Substitutions in a minibinder against a bacterial phosphatase domain protein

The site on this target, a tyrosine specific protein phosphatases domain-containing protein from Pseudomonadota, posed a problem of mixed chemistry. Aromatic and aliphatic side chains, many of them on loops, lay beside acidic groups and a histidine, so a binder had to cover nonpolar surface without leaving buried polar atoms unpaired. Every structure and every effect on binding reported here was computed, not measured.

Target sequence: MWTWSLNWNEVHSDLVVGSCPMTAQDLTRIHDRTGVDGVLCVQSDECLGHFGIDYSEHLRHGERIGLDMRRVPMRDFDVADQRRHLANAVRVLGELLSAGRRVYVHCTAGLGRAPLVVVGRLTLAEMMSEAEAFALVKERRPGAVPSPEALAGCRADLVRLHRARIEAEAGRIYRQRSAAGWPGDAESDWLEAERTVLRSALDLPL

Starting minibinder, 73 residues: MSKEQKNFIEIFADLIFASFTKKYGRKPSLEEIKEFLKEMFHSKEEIEYMIEYFKKKLGLTEEEVKILKEVMK

Modelled complex:
């Protein structure tokens, strides 16, 4: 059973997933106990309001103690909203990681939205298979239930948005392997192109 | 729903009650619970499960449960 407590698990290198800080002092506890210097909050305004969390106060406190504080709101229990905002959360997480941060990713309980962001990072941007990423996150964060539907929808949305780039890249891949005399097929060319384009699209400048 | 999803819903319900009680010094009314259900949830299956959990947690009557289920219209 999940208890009312501040808790977390390291799910991958420099990726800690946990429950939300209820107070500014909870941020200090997270910092001191986990060694994170980046925090990604995916709680919605509705969720913060229900828990009486003043995010401006948390932001000021976190910055005072040296935390890089970022927020990408997603509504809890809302698969469509999670699908809509996952790509941006993955980009922001990537910015923190590329800046050398050890990151605490949280929603309210740390069982839905925050695990989903980590799965999204590992799959959409870092080329881990979905089966491996879901298994890893569920094993390392017991009770986690990241939405497969939100992830699949996000991928479909990104593919649709970047279709012309994927087609061009697949054509480039075909021409290179054909010139080299290597075997292949259109499906594998497309999948390689998709991975390349999506990784690029999710690797945005600050 | 999986066992893990059911457990997550129960944890979230407990967190909402604890937070509301801390903030307002009282338990939420049925109308406040209805508004929370409407605002935070979009799946009939999840809403039904949470209402059953609230029924057990608060000792709700069948009439009170019917009132909460109005959110699924």
């Amino acid at each position: 059973m999940w208890t009312w407590s501040l808790n977390w698990n390291e799910v991958h290198s420099d990726l800690v997933v946990g429950s939300c800080p209820m107070t500014a002092q909870d941020l200090t506890r997270i910092h001191d106990r986990t060694g994170v210097d980046g925090v990604l909050c995916v709680q919605s305004d509705e969720c913060l309001g229900h828990f009486g969390i003043d995010y401006s106060e948390h932001l000021r406190h976190g910055e005072r103690i040296g935390l890089d504080m970022r927020r990408v709101p997603m509504r809890d229990f809302d698969v469509a909203d999670q699908r809509r905002h996952l790509a941006n959360a993955v980009r922001v997480l990537g910015e923190l990681l590329s800046a050398g941060r050890r990151v605490y990713v949280h929603c309210t309980a740390g069982l839905g939205r925050a695990p989903l962001v980590v799965v999204g990072r590992l799959t959409l941007a870092e080329m881990m298979s979905e089966a491996e990423a879901f298994a890893l996150v569920k094993e390392r964060r017991p009770g986690a239930v990241p939405s497969p539907e939100a992830l699949a929808g996000c991928r479909a949305d990104l593919v649709r948005l970047h279709r012309a780039r994927i087609e061009a890249e697949a054509g480039r891949i075909y021409r290179q392997r054909s010139a080299a005399g290597w075997p292949g097929d259109a499906e594998s060319d497309w999948l390689e192109a998709e991975r390349t384009v999506l990784r690029s699209a999710l690797d945005l400048p600050l | 729903m999986s066992k893990e999803q059911k457990n997550f819903i129960e944890i979230f319900a407990d967190l909402i009650f604890a937070s509301f009680t801390k903030k307002y010094g009282r338990k939420p009314s049925l109308e406040e619970i209805k508004e929370f259900l409407k605002e935070m949830f979009h799946s009939k299956e999840e809403i039904e499960y949470m209402i059953e959990y609230f029924k057990k947690k608060l000792g709700l009557t069948e009439e009170e449960v019917k009132i909460l289920k109005e959110v699924m219209k």

The starting binder engaged mainly through helix 1, with support from helix 2 and the following loop. Each step was made on the running best and compared with it.

Step 1 changed binder Glu4 to Tyr, Ser19 to Ala and Glu46 to Lys, and predicted affinity fell. Ser19, in helix 1, had touched target Phe51 and hydrogen-bonded to the backbone of target His50, while both glutamates only grazed the target. Losing the hydroxyl may have mattered, but the variant had no reliable pose in which to check this.

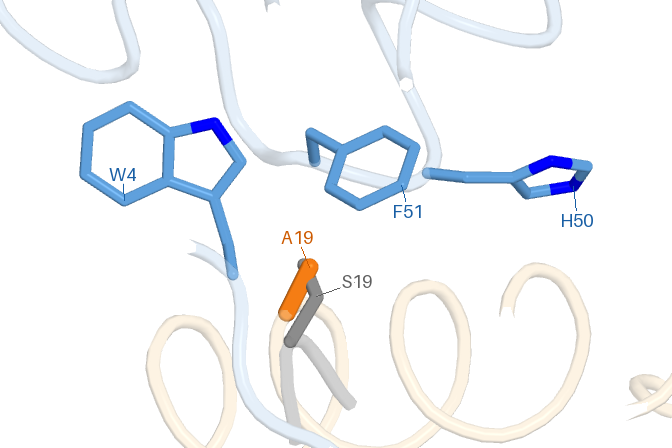
Binder Ser19 to Ala beside target Trp4, His50 and Phe51, with the old side chain gray, the new one orange and target residues blue. The close-ups each come from a single predicted structure, whose polar contacts are dashed; only those that persist from model to model count as bonds in the text.

Step 2 combined binder Glu4 to Asp, Ile11 to Leu, Ser19 to Thr and Phe36 to Ala, and the variant was predicted to bind more weakly. Ile11 had rested against target Trp2, and Phe36 of helix 2 against target His50. Removing the ring plausibly cost packing, although the new binding mode was uncertain and no substitution was isolated.

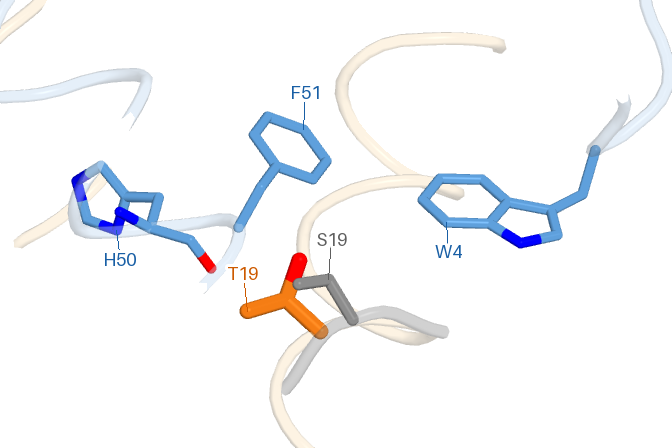
Binder Ser19 to Thr, laid onto the earlier pose, with target Trp4, His50 and Phe51.

In step 3, binder Gln5 to Val, Asn7 to Phe, Phe8 to Tyr and Ile11 to Tyr made the modelled interaction much weaker. Phe8 had sat among target Phe77, Ala109, Leu111, Gly112 and Val145, with binder Gln5 and Ile11 making contacts on either side. Added aromatic bulk may have crowded helix 1, but without a dependable pose the loss could not be assigned.

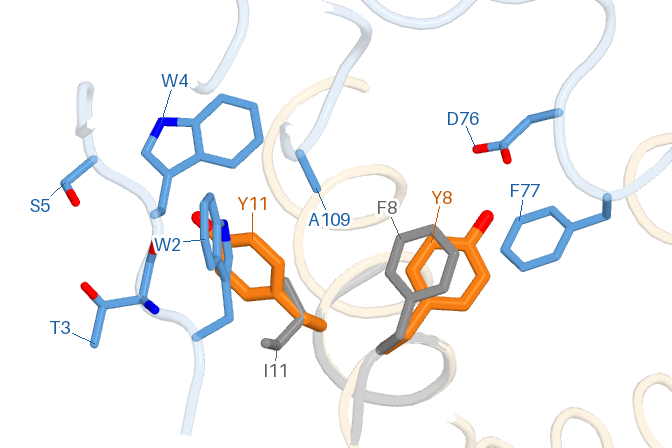
Binder Phe8 to Tyr and Ile11 to Tyr, laid onto the earlier pose, near target Trp2, Trp4, Asp76 and Phe77.

Step 4 changed only binder Phe41 to Val, and predicted affinity was lower. This loop residue had leaned on target Phe77. Valine probably lacked the reach to replace that contact between rings, though its placement was unresolved.

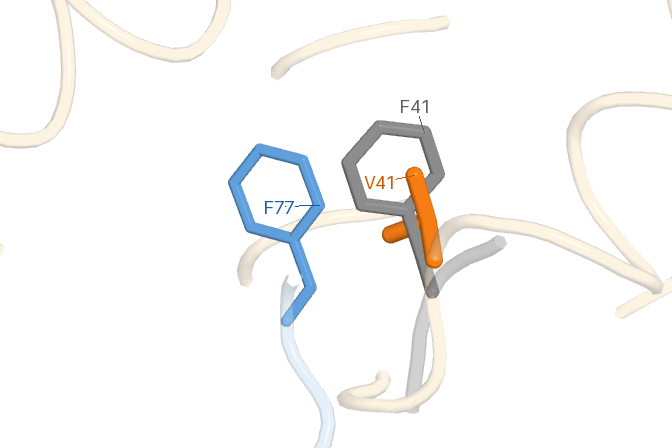
Binder Phe41 to Val beside target Phe77.

Step 5, binder Glu4 to Val alone, was expected to reduce affinity. Glu4 had merely brushed target Gly143 and Val145, and the variant could not be placed reliably, so contacts did not explain the result. A nonpolar, beta-branched residue may have been a poor fit near the start of the helix.

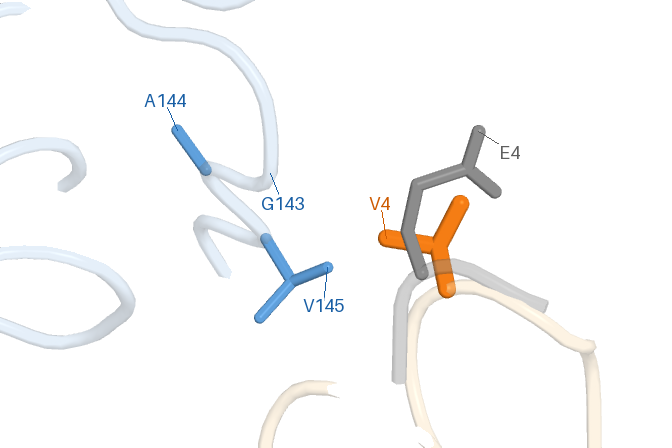
Binder Glu4 to Val near target Gly143, Ala144 and Val145.

Step 6 introduced binder Glu4 to Gln, Phe12 to Lys, Met40 to Leu and His42 to Tyr, and predicted affinity fell sharply. Phe12 had lain against target Phe51, Phe77 and Thr108, Met40 had touched target His50, and His42 had hydrogen-bonded to target Arg75 and Asp78. Placing a lysine charge between aromatic rings was a likely liability, but no trustworthy pose emerged. The starting design remained the running best.

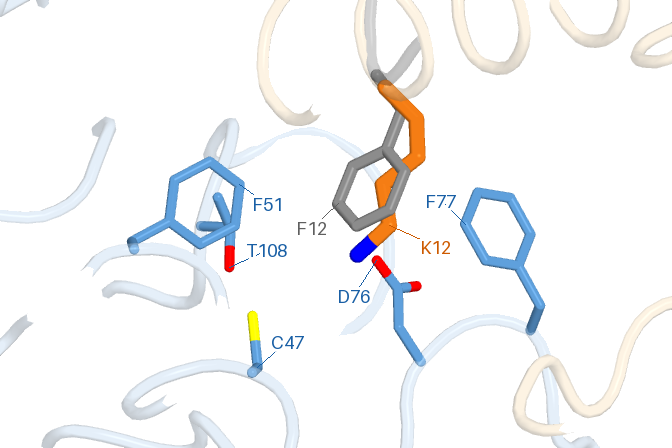
Binder Phe12 to Lys, laid onto the earlier pose, among target Phe51, Asp76, Phe77 and Thr108.

Step 7 introduced binder Leu15 to Met, Glu35 to Lys and His42 to Tyr, and predicted affinity rose sharply. Leu15 had contacted target Trp2, Trp4 and Phe51. Methionine gave up Trp2 but reached target Thr108 and Ala109, suggesting that a longer, flexible chain fitted this recess better. In the loop, Tyr42 traded the histidine's hydrogen bonds for packing against target Phe77, while position 35 made no persistent contact before or after. Binder Phe41 lost its contact with Phe77, and binder Ser19 its hydrogen bond. The three substitutions, whose effects could not be separated, were carried forward.

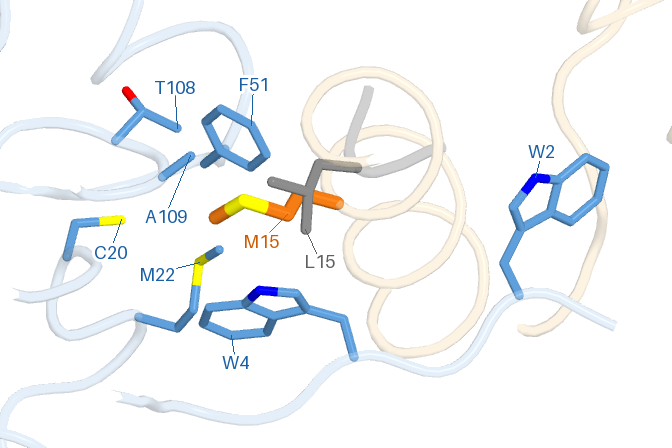
Binder Leu15 to Met among target Trp2, Trp4, Phe51, Thr108 and Ala109.

With binder Phe12 to Ile alone in step 8, the design was predicted to bind more tightly. Isoleucine kept the contact with target Thr108 but lost those with Phe51 and Phe77. Elsewhere, binder Phe8 gained target Gly112 and binder Phe36 gained target Phe51, while binder Ile11 left target Leu111. A smaller nonpolar residue may thus have let its neighbours settle against the target. The substitution was kept.

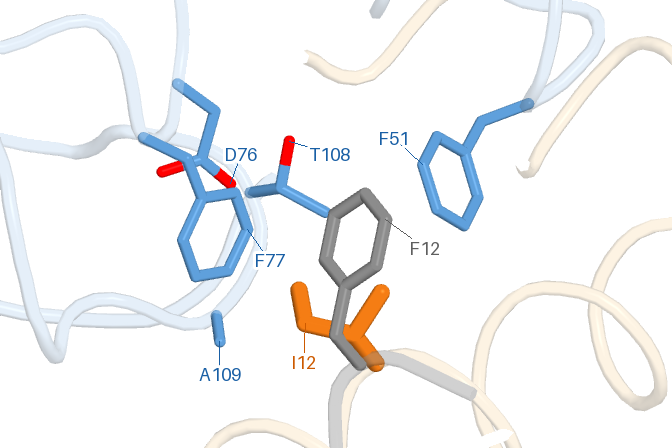
Binder Phe12 to Ile with target Phe51, Phe77 and Thr108.

Step 9 combined binder Phe8 to Leu, Ala13 to Gln, Met40 to Tyr and Glu46 to Arg, and predicted affinity was much lower. Leu8 no longer reached target Ala109 or Gly112, and Gln13 lost a marginal contact with target Trp2. Tyr40 exchanged target Asp76 for Gly49, and Arg46 met target Phe77. The pose shifted, and binder Glu39 lost its hydrogen bond to target His50. Poorer filling at position 8 and disturbance of helix 2 could both have contributed.

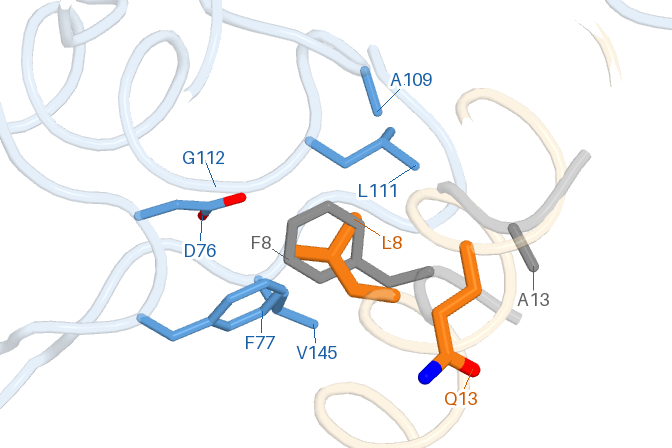
Binder Phe8 to Leu and Ala13 to Gln, with target Phe77, Ala109, Leu111, Gly112 and Val145.

In step 10, binder Phe8 to Tyr, Phe17 to Leu, Glu39 to Asp and Glu46 to His made the modelled interaction stronger. Tyr8 retained most of the ring's packing and added a hydrogen bond to target Asp76, a natural partner for a phenolic hydroxyl. The other three positions kept their contacts, while binder Ala18 and Thr21 gained target Thr3 and Met1, and binder Ser19 bonded to the backbone of target Phe51. The Asp76 bond may have helped, but Tyr8 had also been part of step 3 and so did not guarantee a gain. All four substitutions entered the running best.

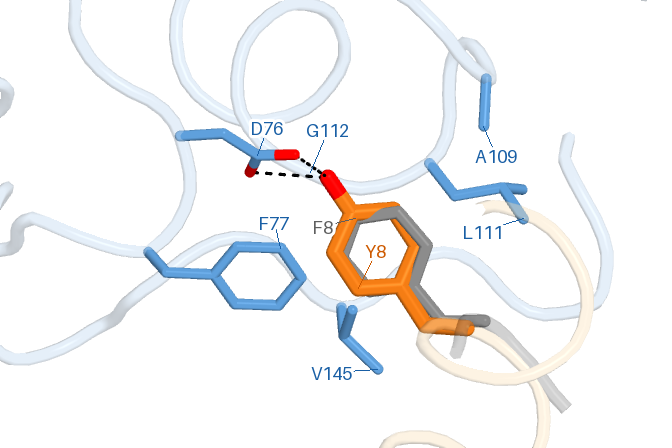
Binder Phe8 to Tyr among target Asp76, Phe77, Ala109, Leu111 and Val145.

Step 11 changed binder Ile9 to Gln, Met15 to Tyr, Ala18 to Gly and Lys66 to Glu, and the variant was predicted to bind far more weakly. Tyr15 touched target Trp2 in place of Met22, which methionine had by then reached. Ala18 had contacted target Trp2, Thr3 and Trp4, whereas glycine only skimmed Trp2 and may also have loosened helix 1. Gln9 still met target Phe77, and position 66 stayed outside the interface, making positions 15 and 18 the likelier causes.

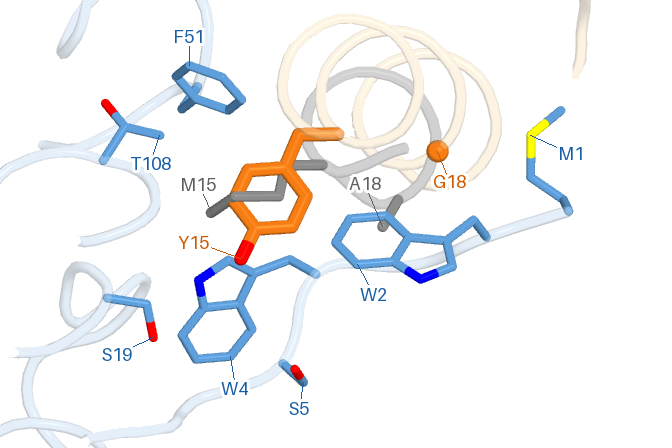
Binder Met15 to Tyr and Ala18 to Gly near target Trp2, Trp4, Phe51 and Thr108.

Step 12, comprising binder Met15 to Thr, Thr21 to Tyr, Lys23 to Tyr and Phe36 to Ser, was expected to reduce affinity greatly. Met15 had filled its recess and Phe36 had covered target His50 and Phe51, while Thr21 and Lys23 had touched target Met1 and Gly52. Short polar residues at 15 and 36 probably left nonpolar surface uncovered, though the new complex was too uncertain to show it.

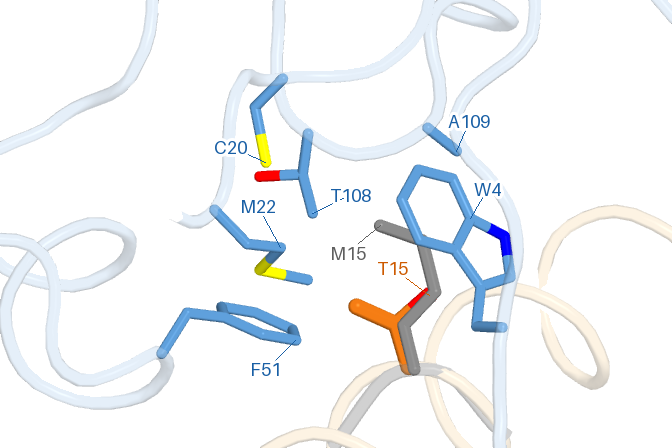
Binder Met15 to Thr, laid onto the earlier pose, with target Trp4, Met22, Phe51, Thr108 and Ala109.

Step 13 changed binder Glu4 to Gln, and predicted affinity was essentially unchanged. Both side chains lay against target Val145, suggesting that the negative charge mattered little here. The running best retained glutamate.

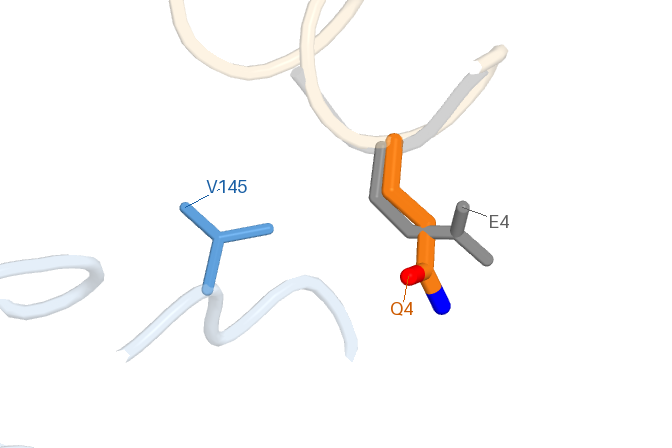
Binder Glu4 to Gln beside target Val145.

Step 14 combined binder Gln5 to Phe, Ile11 to Val, Ile16 to Leu and Leu58 to Ile, and predicted affinity was higher. Gln5 had scarcely reached target Val145, whereas phenylalanine packed against both Val145 and Phe77. Val11 turned a glancing contact with target Leu111 into a steady one. Leu16 stayed on target His50 and Phe51, and Ile58 of helix 3 on target Trp2. Binder Ile12 also gained target Phe77. Fuller nonpolar coverage was a plausible reason for the gain, and the four substitutions were kept together.

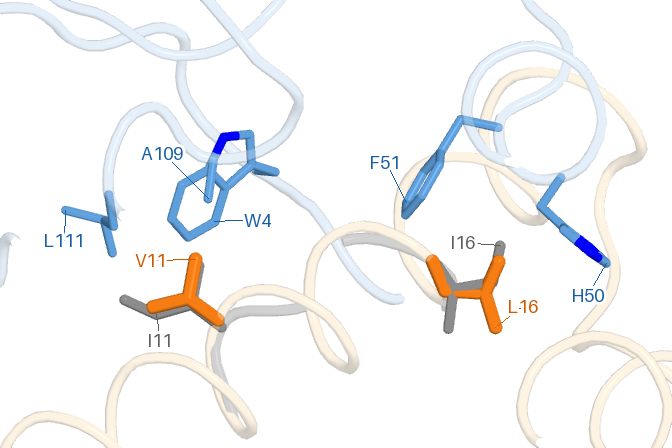
Binder Ile11 to Val and Ile16 to Leu, with target Trp4, His50, Phe51, Ala109 and Leu111.

Step 15 introduced binder Tyr8 to Asn, Met15 to Tyr, Ser19 to Tyr and Thr21 to Glu, and predicted affinity fell steeply. The binder adopted a different pose, in which Asn8 lost target Asp76, Phe77 and Val145, and Tyr15 took over the hydrogen bond to Asp76. Tyr19 lay on target Phe77, away from the serine's partners Met22 and Phe51, and Glu21 lost target Met1. Shrinking one anchor while enlarging two other residues probably spoiled the fit of helix 1.

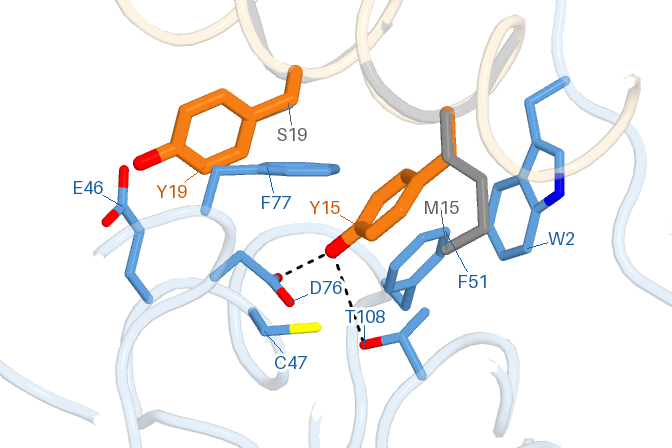
Binder Met15 to Tyr and Ser19 to Tyr, with the old binder laid onto the new pose, near target Trp2, Phe51, Asp76, Phe77 and Thr108.

The best design overall came from step 14 and carried the substitutions of steps 7, 8, 10 and 14. Its interface was modelled with confidence, and it was predicted to bind far more tightly than the starting design.

Final sequence: MSKEFKNYIEVIADMLLASFTKKYGRKPSLEEIKKFLKDMFYSKEHIEYMIEYFKKKIGLTEEEVKILKEVMK

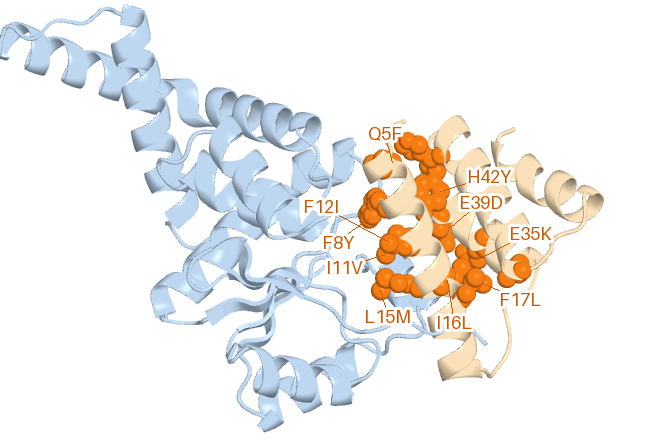
The final complex, with the target pale blue, the binder pale orange and side chains that differ from the start as orange spheres.

Taken together, the predictions favored a helix with a nonpolar face of carefully sized side chains. Its core was an aromatic residue at binder position 8, where tyrosine could also bond to target Asp76, a compact isoleucine at 12, and a flexible methionine at 15 among target Trp4, Met22, Phe51, Thr108 and Ala109. Binder Phe5 and Tyr42 helped enclose target Phe77, while binder Leu16 and Phe36 covered target His50 and Phe51, and binder Asp39 hydrogen-bonded to that histidine. Small residues, alanine at 18 and serine at 19, suited the close approach further along helix 1. The predictions disfavored valine at binder positions 4 and 41. On the less certain evidence of combined substitutions, they also disfavored a charge at 12, loss of the ring at 8 or 36, tyrosine or threonine at 15, glycine at 18 and replacement of the serine at 19.